Designing a nanobody against a ribosomal subunit interface protein

The target was a ribosomal subunit interface protein from Armatimonas, possibly a single domain of it. The site lay on its helices.

Target sequence: MNIQVQGRHLVVSDVLRQHAELVLQRLGRQFPAIRHGHITLTLGRQEHQVDIRVWAEGLDLRSEAHGEDLYAALSRAAGKLERRLQKGNDRNYRFGNHHGQHATLRCPDQRPLARLRPET

Starting nanobody: QVQLQESGGGLVQPGGSLRLSCAASGSTSGIDSMGWYRQAPGKQREQVATIFSNGNLYYADSVKGRFTISRDNAKNTVYLQMNSLKPEDTAVYYCNAASLSDGWDFSESWGQGTQVTVSS

Structure prediction before any mutation:
């Protein structure tokens, strides 16, 4: 699984990066179909935001959370995404009657997180 | 709770070697990563090397090729072999252990630090 962690309006500290990487590694262990995972951490004026996005076969799932504490927001976003991934397994029947379509050829969107535009 | 015991720091000449050890005790079954951070006077603490429970490794660019992190799973102990030491490696080195709860909450434990001094 490919992992990316980016900051928006902040430089991601080593400890915060470690937390985010552990989240994605554990999600990948629980859901082996995940191929890519991105976490974006955004520093706000009163609240901070965490966005988690994962790509799997035919799936592009996201979660977000807000809070004054990025660690707490990251935990909440991870929990939301875990629940959506569990429901995503159930939704395979609602996605259409056919799983043979290789829609994942378009799911790995190569667009950078340009709207978030983290400095390198 | 996890307790960390560091050892192996000291004074060494440039080009020399040291091996740091960090033994984890207490609630060690939930540890997701162990590693080393360092802090020089007047500088921010930085990640040096980390070993994850799945065997993945991280090294800072400044230590790649010179430092090797390893783990003895039977002893819950990690080692940092530091070769070709330079004056800029002088810092207090801290052991870190990190874990995620079932609720995705991040927790970490730090050692007390061990001084590494590289001087001619």
């Amino acid at each position: 699984m490919n992992i990316q962690v980016q900051g928006r309006h902040l430089v991601v500290s080593d400890v915060l990066r470690q937390h985010a990487e552990l989240v994605l590694q554990r999600l990948g262990r629980q859901f082996p179909a995940i191929r890519h995972g991105h976490i974006t951490l955004t520093l706000g004026r009163q609240e901070h935001q965490v966005d988690i996005r994962v790509w799997a076969e035919g799936l592009d799932l996201r979660s977000e959370a807000h809070g004054e504490d990025l660690y707490a927001a990251l935990s909440r976003a991870a929990g939301k995404l875990e629940r959506r991934l569990q429901k995503g397994n159930d939704r395979n029947y609602r996605f259409g009657n056919h799983h043979g379509q290789h829609a994942t050829l378009r799911c790995p969107d190569q667009r950078p997180l340009a709207r978030l535009r983290p400095e390198t | 709770q996890v307790q960390l015991q560091e050892s192996g720091g000291g004074l060494v000449q440039p080009g020399g070697s040291l091996r740091l050890s960090c033994a984890a005790s207490g609630s060690t079954s939930g540890i997701d990563s162990m590693g080393w951070y360092r802090q020089a006077p007047g500088k921010q603490r930085e990640q040096v090397a980390t070993i994850f429970s799945n065997g993945n490794l991280y090294y800072a660019d400044s230590v790649k090729g010179r430092f090797t992190i390893s783990r003895d799973n039977a002893k819950n102990t990690v080692y940092l072999q530091m070769n070709s030491l330079k004056p800029e490696d002088t810092a207090v080195y801290y052991c870190n252990a990190a874990s995620l709860s079932d609720g995705w909450d991040f927790s970490e434990s730090w050692g007390q630090g061990t001084q590494v001094t590289v001087s001619s």

Residues are numbered sequentially along each chain, without an antibody numbering scheme. All structures and binding effects here came from computation and should not be taken as experimental results.

Initially, the binder's CDR3 loop laid Leu100, Trp104 and Phe106 against the helices, while Asp32 in CDR1 formed salt bridges with target Arg26 and Arg29. Each round mutated the working design, the best so far.

Round 1. The predicted effect on affinity of isoleucine in place of Ala98, in CDR3, was beneficial. Alanine had only grazed target Gln18 and Leu22, whereas the larger side chain packed against His19. The binder shifted: its Ser33 hydrogen bond moved from target Gln18 to His19, and its Gln47 and Phe52 reached target Val15. Better packing apparently outweighed losing both Asp32 salt bridges. Ile98 was kept.

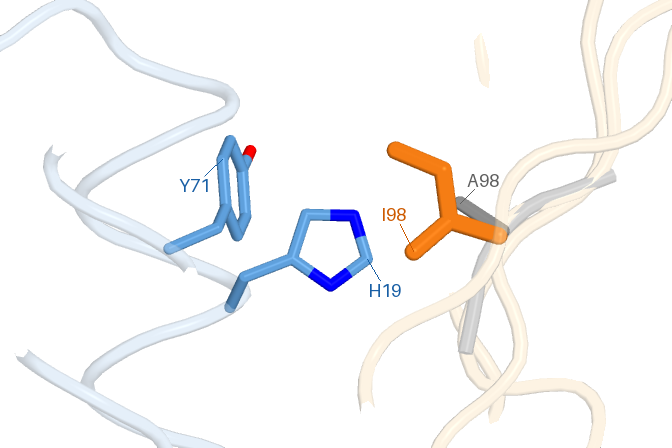
Isoleucine in place of Ala98 near target His19 and Tyr71, with the old binder overlaid on the new pose (old side chain gray, new orange, target residues blue). Only one of the repeated predictions is pictured each time, with dashes for its possible hydrogen bonds; the text follows the consensus of the predictions, so the two can differ.

Round 2. Aspartate in place of Ser101 and glutamate in place of Asp105, both in CDR3, gave a predicted improvement on the working design. Position 101 retained its backbone hydrogen bond to target Arg26, and 105 still just brushed Ser75, so the contacts did not explain the gain. Both were carried forward.

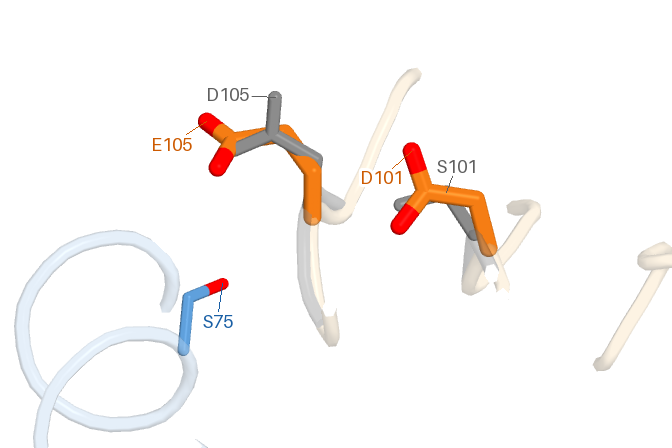
Aspartate in place of Ser101 and glutamate in place of Asp105 with target Ser75, the old binder overlaid on the new pose.

Round 3. Relative to the working design, aspartate in place of Ile98 with tryptophan in place of Phe106 was predicted to strongly disfavor complex formation. Ile98 had packed on target His19, and Phe106 on His19, Val23, Tyr71 and Leu74. In a different pose, Asp98 formed salt bridges with target Arg83 and Lys87, while Trp106 lay against Lys80 and Arg83. Charge pairing seemed a poor substitute for the largely nonpolar fit. Neither was kept.

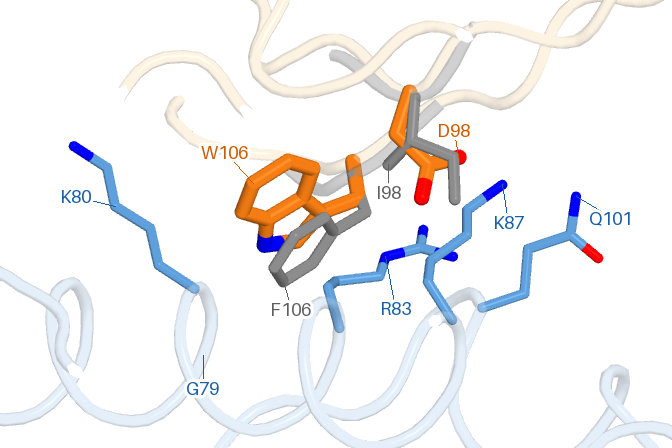
Aspartate in place of Ile98 and tryptophan in place of Phe106 near target Lys80, Arg83 and Lys87, the old binder overlaid on the new pose.

Round 4. Serine in place of Asn54 (CDR2), tyrosine in place of Phe106 and leucine in place of Ser109 (CDR3) had a detrimental effect on predicted affinity. The shorter Ser54 lost asparagine's hydrogen bond to target Gln25 and its packing on Leu22. As the pose shifted, Tyr106 held target Tyr71 and Leu74 but exchanged His19 and Val23 for Ser75. Position 109 made no lasting contact either way. Either weakened patch could have been responsible, and all three were dropped.

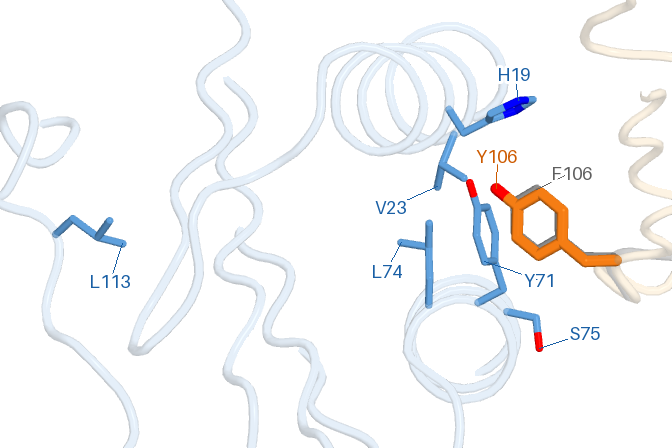
Tyrosine in place of Phe106 among target His19, Val23, Tyr71, Leu74 and Ser75.

Round 5. Glutamate in place of Asp102, in CDR3, brought essentially no predicted change from the working design. A glancing contact with target Arg26 became a backbone hydrogen bond, but the charge was the same and the extra length apparently offered little. Asp102 stayed.

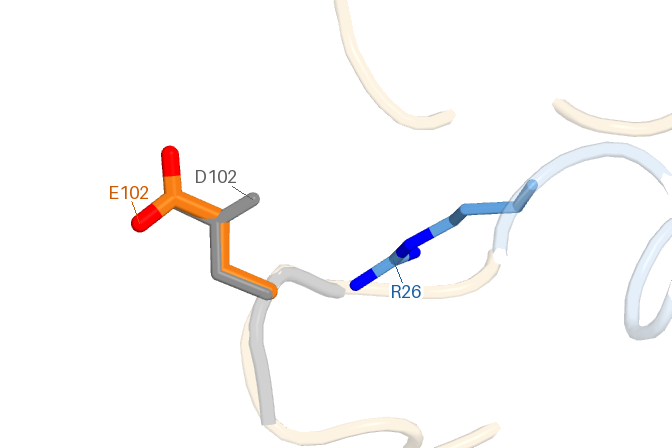
Glutamate in place of Asp102 beside target Arg26.

Round 6. Tyrosine in place of Phe52, in CDR2, seemed to disfavor formation of the modelled complex. Phenylalanine had packed on target Val15, Gln18, His19 and Leu22. Tyrosine gained a hydrogen bond to Asp14 but packed only on Gln18, and binder Asn56 lost its own packing there. The new bond probably did not repay the lost packing, so Phe52 stayed.

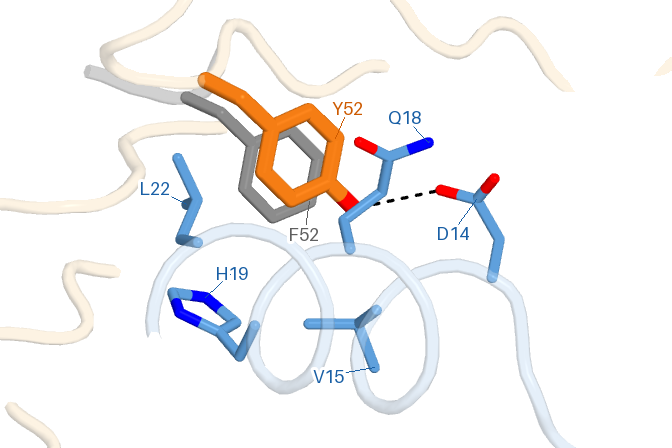
Tyrosine in place of Phe52 with target Asp14, Val15, Gln18, His19 and Leu22.

Round 7. Serine in place of Asp32, tyrosine in place of Phe52 and glutamate in place of Asp102 together had a beneficial effect on predicted affinity. The pose shifted, and position 32 traded packing on target Leu22 for a hydrogen bond to His19. Tyr52 now bonded to target Asp14 while retaining Val15, Gln18 and His19; Glu102 only skimmed Arg26. Since neither Tyr52 nor Glu102 had helped alone, Ser32 may have let the tyrosine settle, although it was never tested separately. All three were adopted.

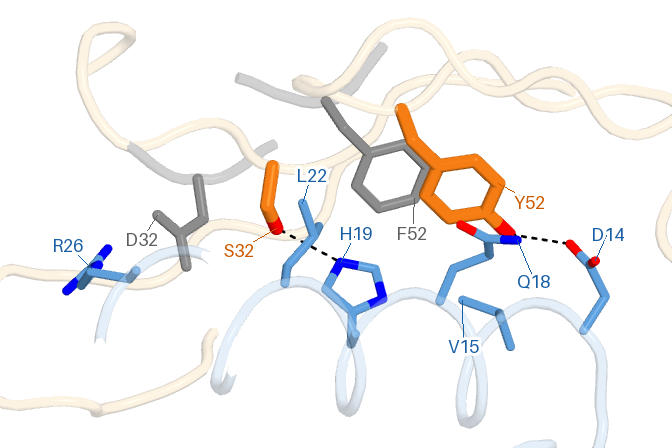
Serine in place of Asp32 and tyrosine in place of Phe52 near target Asp14, Val15, Gln18, His19 and Leu22.

Round 8. Aspartate in place of Ser33 (CDR1) and tyrosine in place of Asn56 (CDR2) caused a large predicted regression from the working design. Ser33 had hydrogen-bonded to target His19, and Asn56 to Gln18. The variant could not be placed reliably, so it was only a guess that charge or bulk disrupted these small polar contacts. Both were discarded.

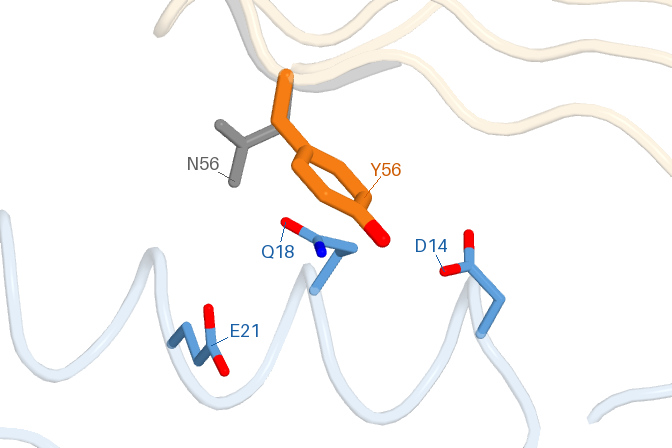
Tyrosine in place of Asn56, overlaid on the earlier pose, near target Asp14, Gln18 and Glu21.

Round 9. Alanine in place of Ser33, serine in place of Asn56 and leucine in place of Ile98 were computed to strongly disfavor complex formation. Leu98 still packed on target His19 and added Leu22, but positions 33 and 56 lost their hydrogen bonds and all stable contact. The binder shifted, also breaking the bonds from Ser32 to target His19 and Tyr52 to Asp14. Loss of this polar network was the likely cost. None was kept.

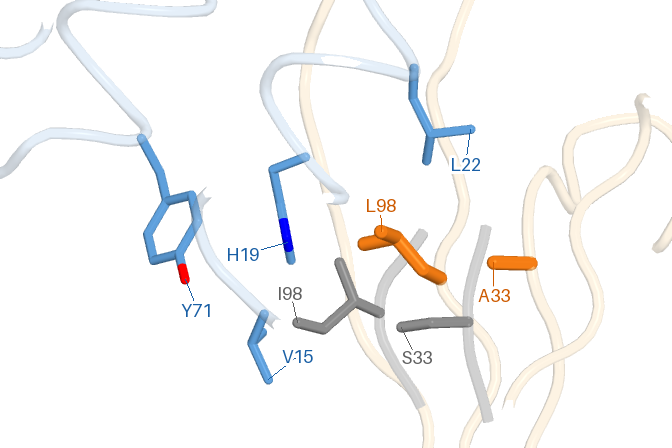
Alanine in place of Ser33 and leucine in place of Ile98 near target Val15, His19, Leu22 and Tyr71.

Round 10. The expected effect on affinity of tryptophan in place of Tyr52 with arginine in place of Glu102 was severely detrimental. Lacking the hydroxyl, Trp52 made no bond to target Asp14 and exchanged His19 packing for Leu22. Binder Ser32 and Ser33 both lost their bonds to His19, perhaps displaced by the larger ring. Arg102 merely grazed target Arg26 and Glu82. The working design stood.

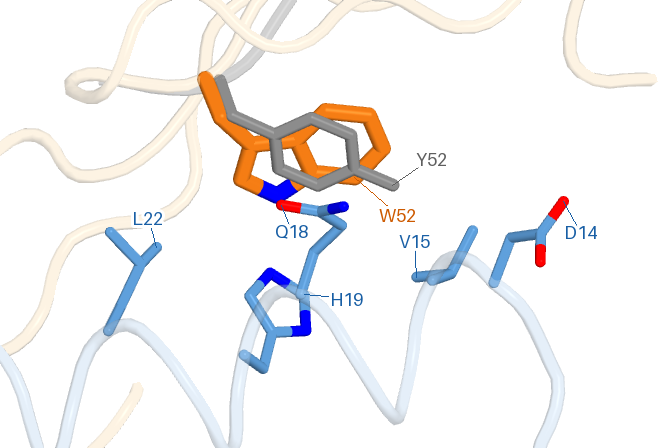
Tryptophan in place of Tyr52 with target Asp14, Val15, Gln18, His19 and Leu22.

Round 11. Aspartate in place of Ser27 (CDR1), isoleucine in place of Ser32 and tryptophan in place of Leu100 produced no appreciable predicted change. Position 27 remained outside the interface. Ile32 replaced a hydrogen bond to target His19 with packing on His19 and Leu22. Trp100 spread from target Arg26 onto Leu22 and Val23, losing its backbone bond to Arg26 while binder Glu102 gained one. Gains and losses may have cancelled, and none was adopted.

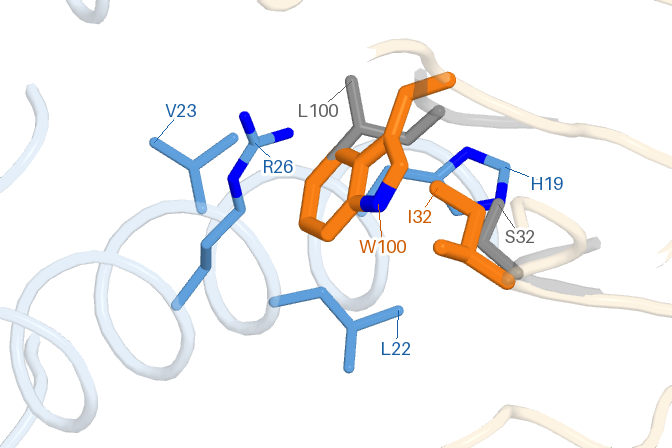
Isoleucine in place of Ser32 and tryptophan in place of Leu100 against target His19, Leu22, Val23 and Arg26.

Round 12. Lysine in place of Tyr52 with leucine in place of Trp104 appeared to weigh heavily against complex formation in the prediction. No trustworthy pose emerged. Trp104 had bridged the helices, packing on target Val23, Arg26, Leu27, Ser75, Ala78, Gly79 and Glu82 and hydrogen-bonding to Glu82. Leucine has neither that breadth nor a side-chain donor, but the Tyr52 ring was removed too, so the blame could not be divided. Both were rejected.

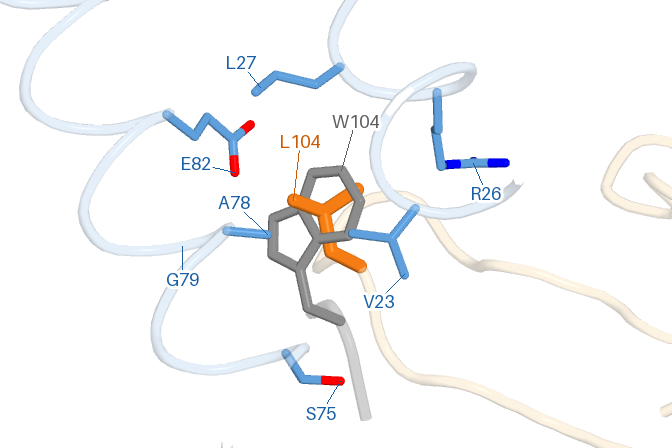
Leucine in place of Trp104 with target Val23, Arg26, Leu27, Ala78 and Glu82.

Round 13. Tryptophan in place of Ser99, in CDR3, was highly detrimental to predicted affinity. Neither residue consistently touched the target, yet the pose shifted. Binder Leu100 gained packing, but the bonds from Ser33 to target His19 and Tyr52 to Asp14 disappeared. The bulk probably acted indirectly, by rearranging the loops. Ser99 stayed.

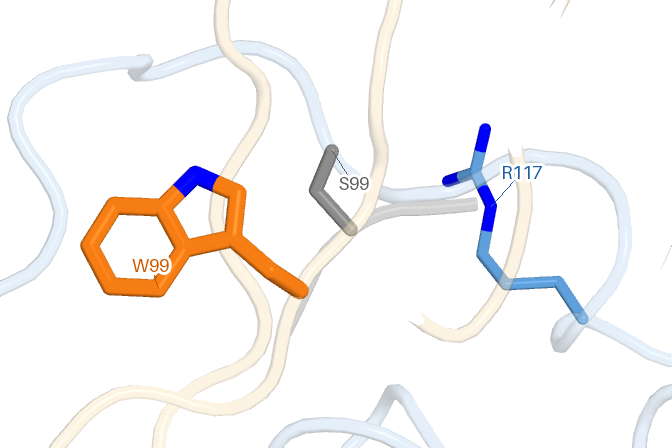
Tryptophan in place of Ser99, shown with target Arg117.

Round 14. Aspartate in place of Ser27, this time alone, left predicted binding about level with the working design. Neither side chain had a persistent target contact, which probably made the charge immaterial. Ser27 stayed.

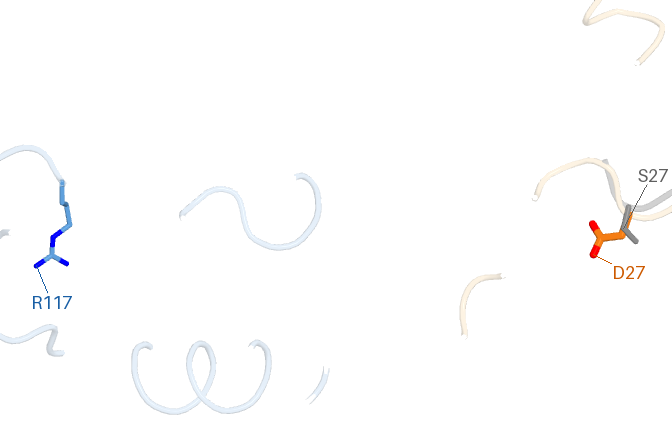
Aspartate in place of Ser27, shown with target Arg117.

Round 15. Threonine in place of Tyr52, glycine in place of Ser53 (CDR2) and aspartate in place of Ser107 (CDR3) seemed to greatly disfavor the modelled complex. The short Thr52 packed on target Gln18 and Leu22 but lost Asp14, Val15 and His19. Position 53 lost a faint touch on Leu22, and 107 stayed clear of the target. Binder Ser33 and Asn56 also lost their hydrogen bonds as the pose shifted, suggesting that the ring had supported its neighbors. None was retained.

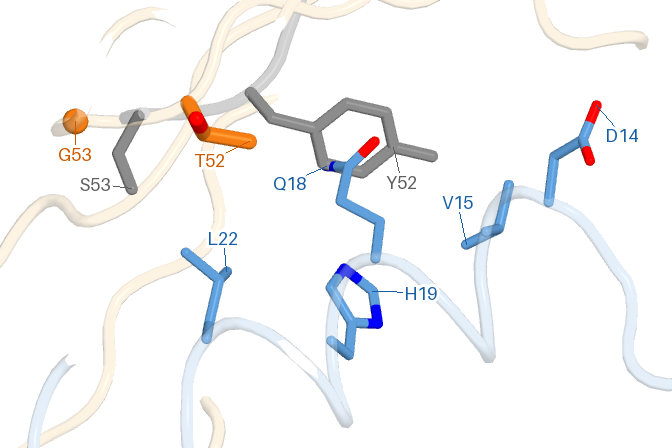
Threonine in place of Tyr52 and glycine in place of Ser53 near target Asp14, Val15, Gln18, His19 and Leu22.

Round 16. Asparagine in place of Tyr52, serine in place of Leu100 and glycine in place of Ser107 sharply lowered expected affinity. The variant had no dependable pose. Position 107 had made no firm contact, so removing the ring on target Val15, Gln18 and His19 and the leucine on Arg26 offered the likelier explanation. These mutations were discarded.

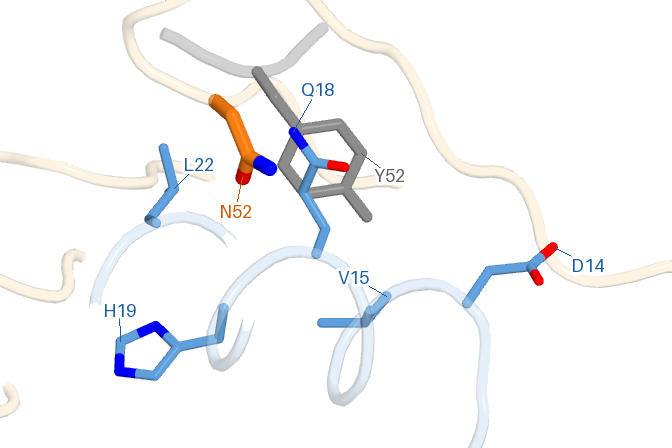
Asparagine in place of Tyr52 with target Asp14, Val15, Gln18, His19 and Leu22.

The best design overall came from round 7 and carried Ser32, Tyr52, Ile98, Asp101, Glu102 and Glu105. Its predicted binding was far better than the starting nanobody's, with a confidently modelled interface.

Final sequence: QVQLQESGGGLVQPGGSLRLSCAASGSTSGISSMGWYRQAPGKQREQVATIYSNGNLYYADSVKGRFTISRDNAKNTVYLQMNSLKPEDTAVYYCNAISLDEGWEFSESWGQGTQVTVSS

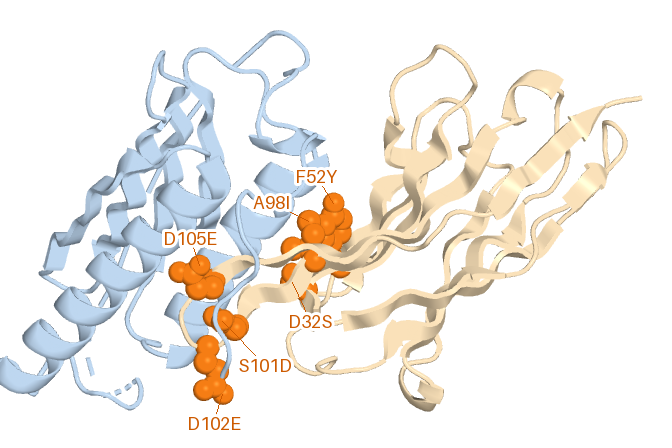
The whole final complex, with the target pale blue, the binder pale orange and side chains differing from the start as orange spheres.

The predictions favored a nonpolar CDR3 core: Ile98 on target His19, Phe106 on His19, Val23, Tyr71 and Leu74, Trp104 between the helices, and a large side chain at 100 against Arg26. Of these, only Ile98 was tested in isolation. Beside that core, they favored small polar binder residues, with Ser32 and Ser33 bonding to target His19, Asn54 to Gln25 and Asn56 to Gln18. Position 52 appeared to need a six-membered aromatic ring, and tyrosine's bond to target Asp14 accompanied a gain only alongside Ser32 and Glu102.

Acidic residues were accommodated at binder positions 101, 102 and 105, and serine and aspartate were interchangeable at 27. The predictions argued against bulk at 99, against dismantling the hydrogen bonds to target Gln18 and His19, and against trading core packing for salt bridges.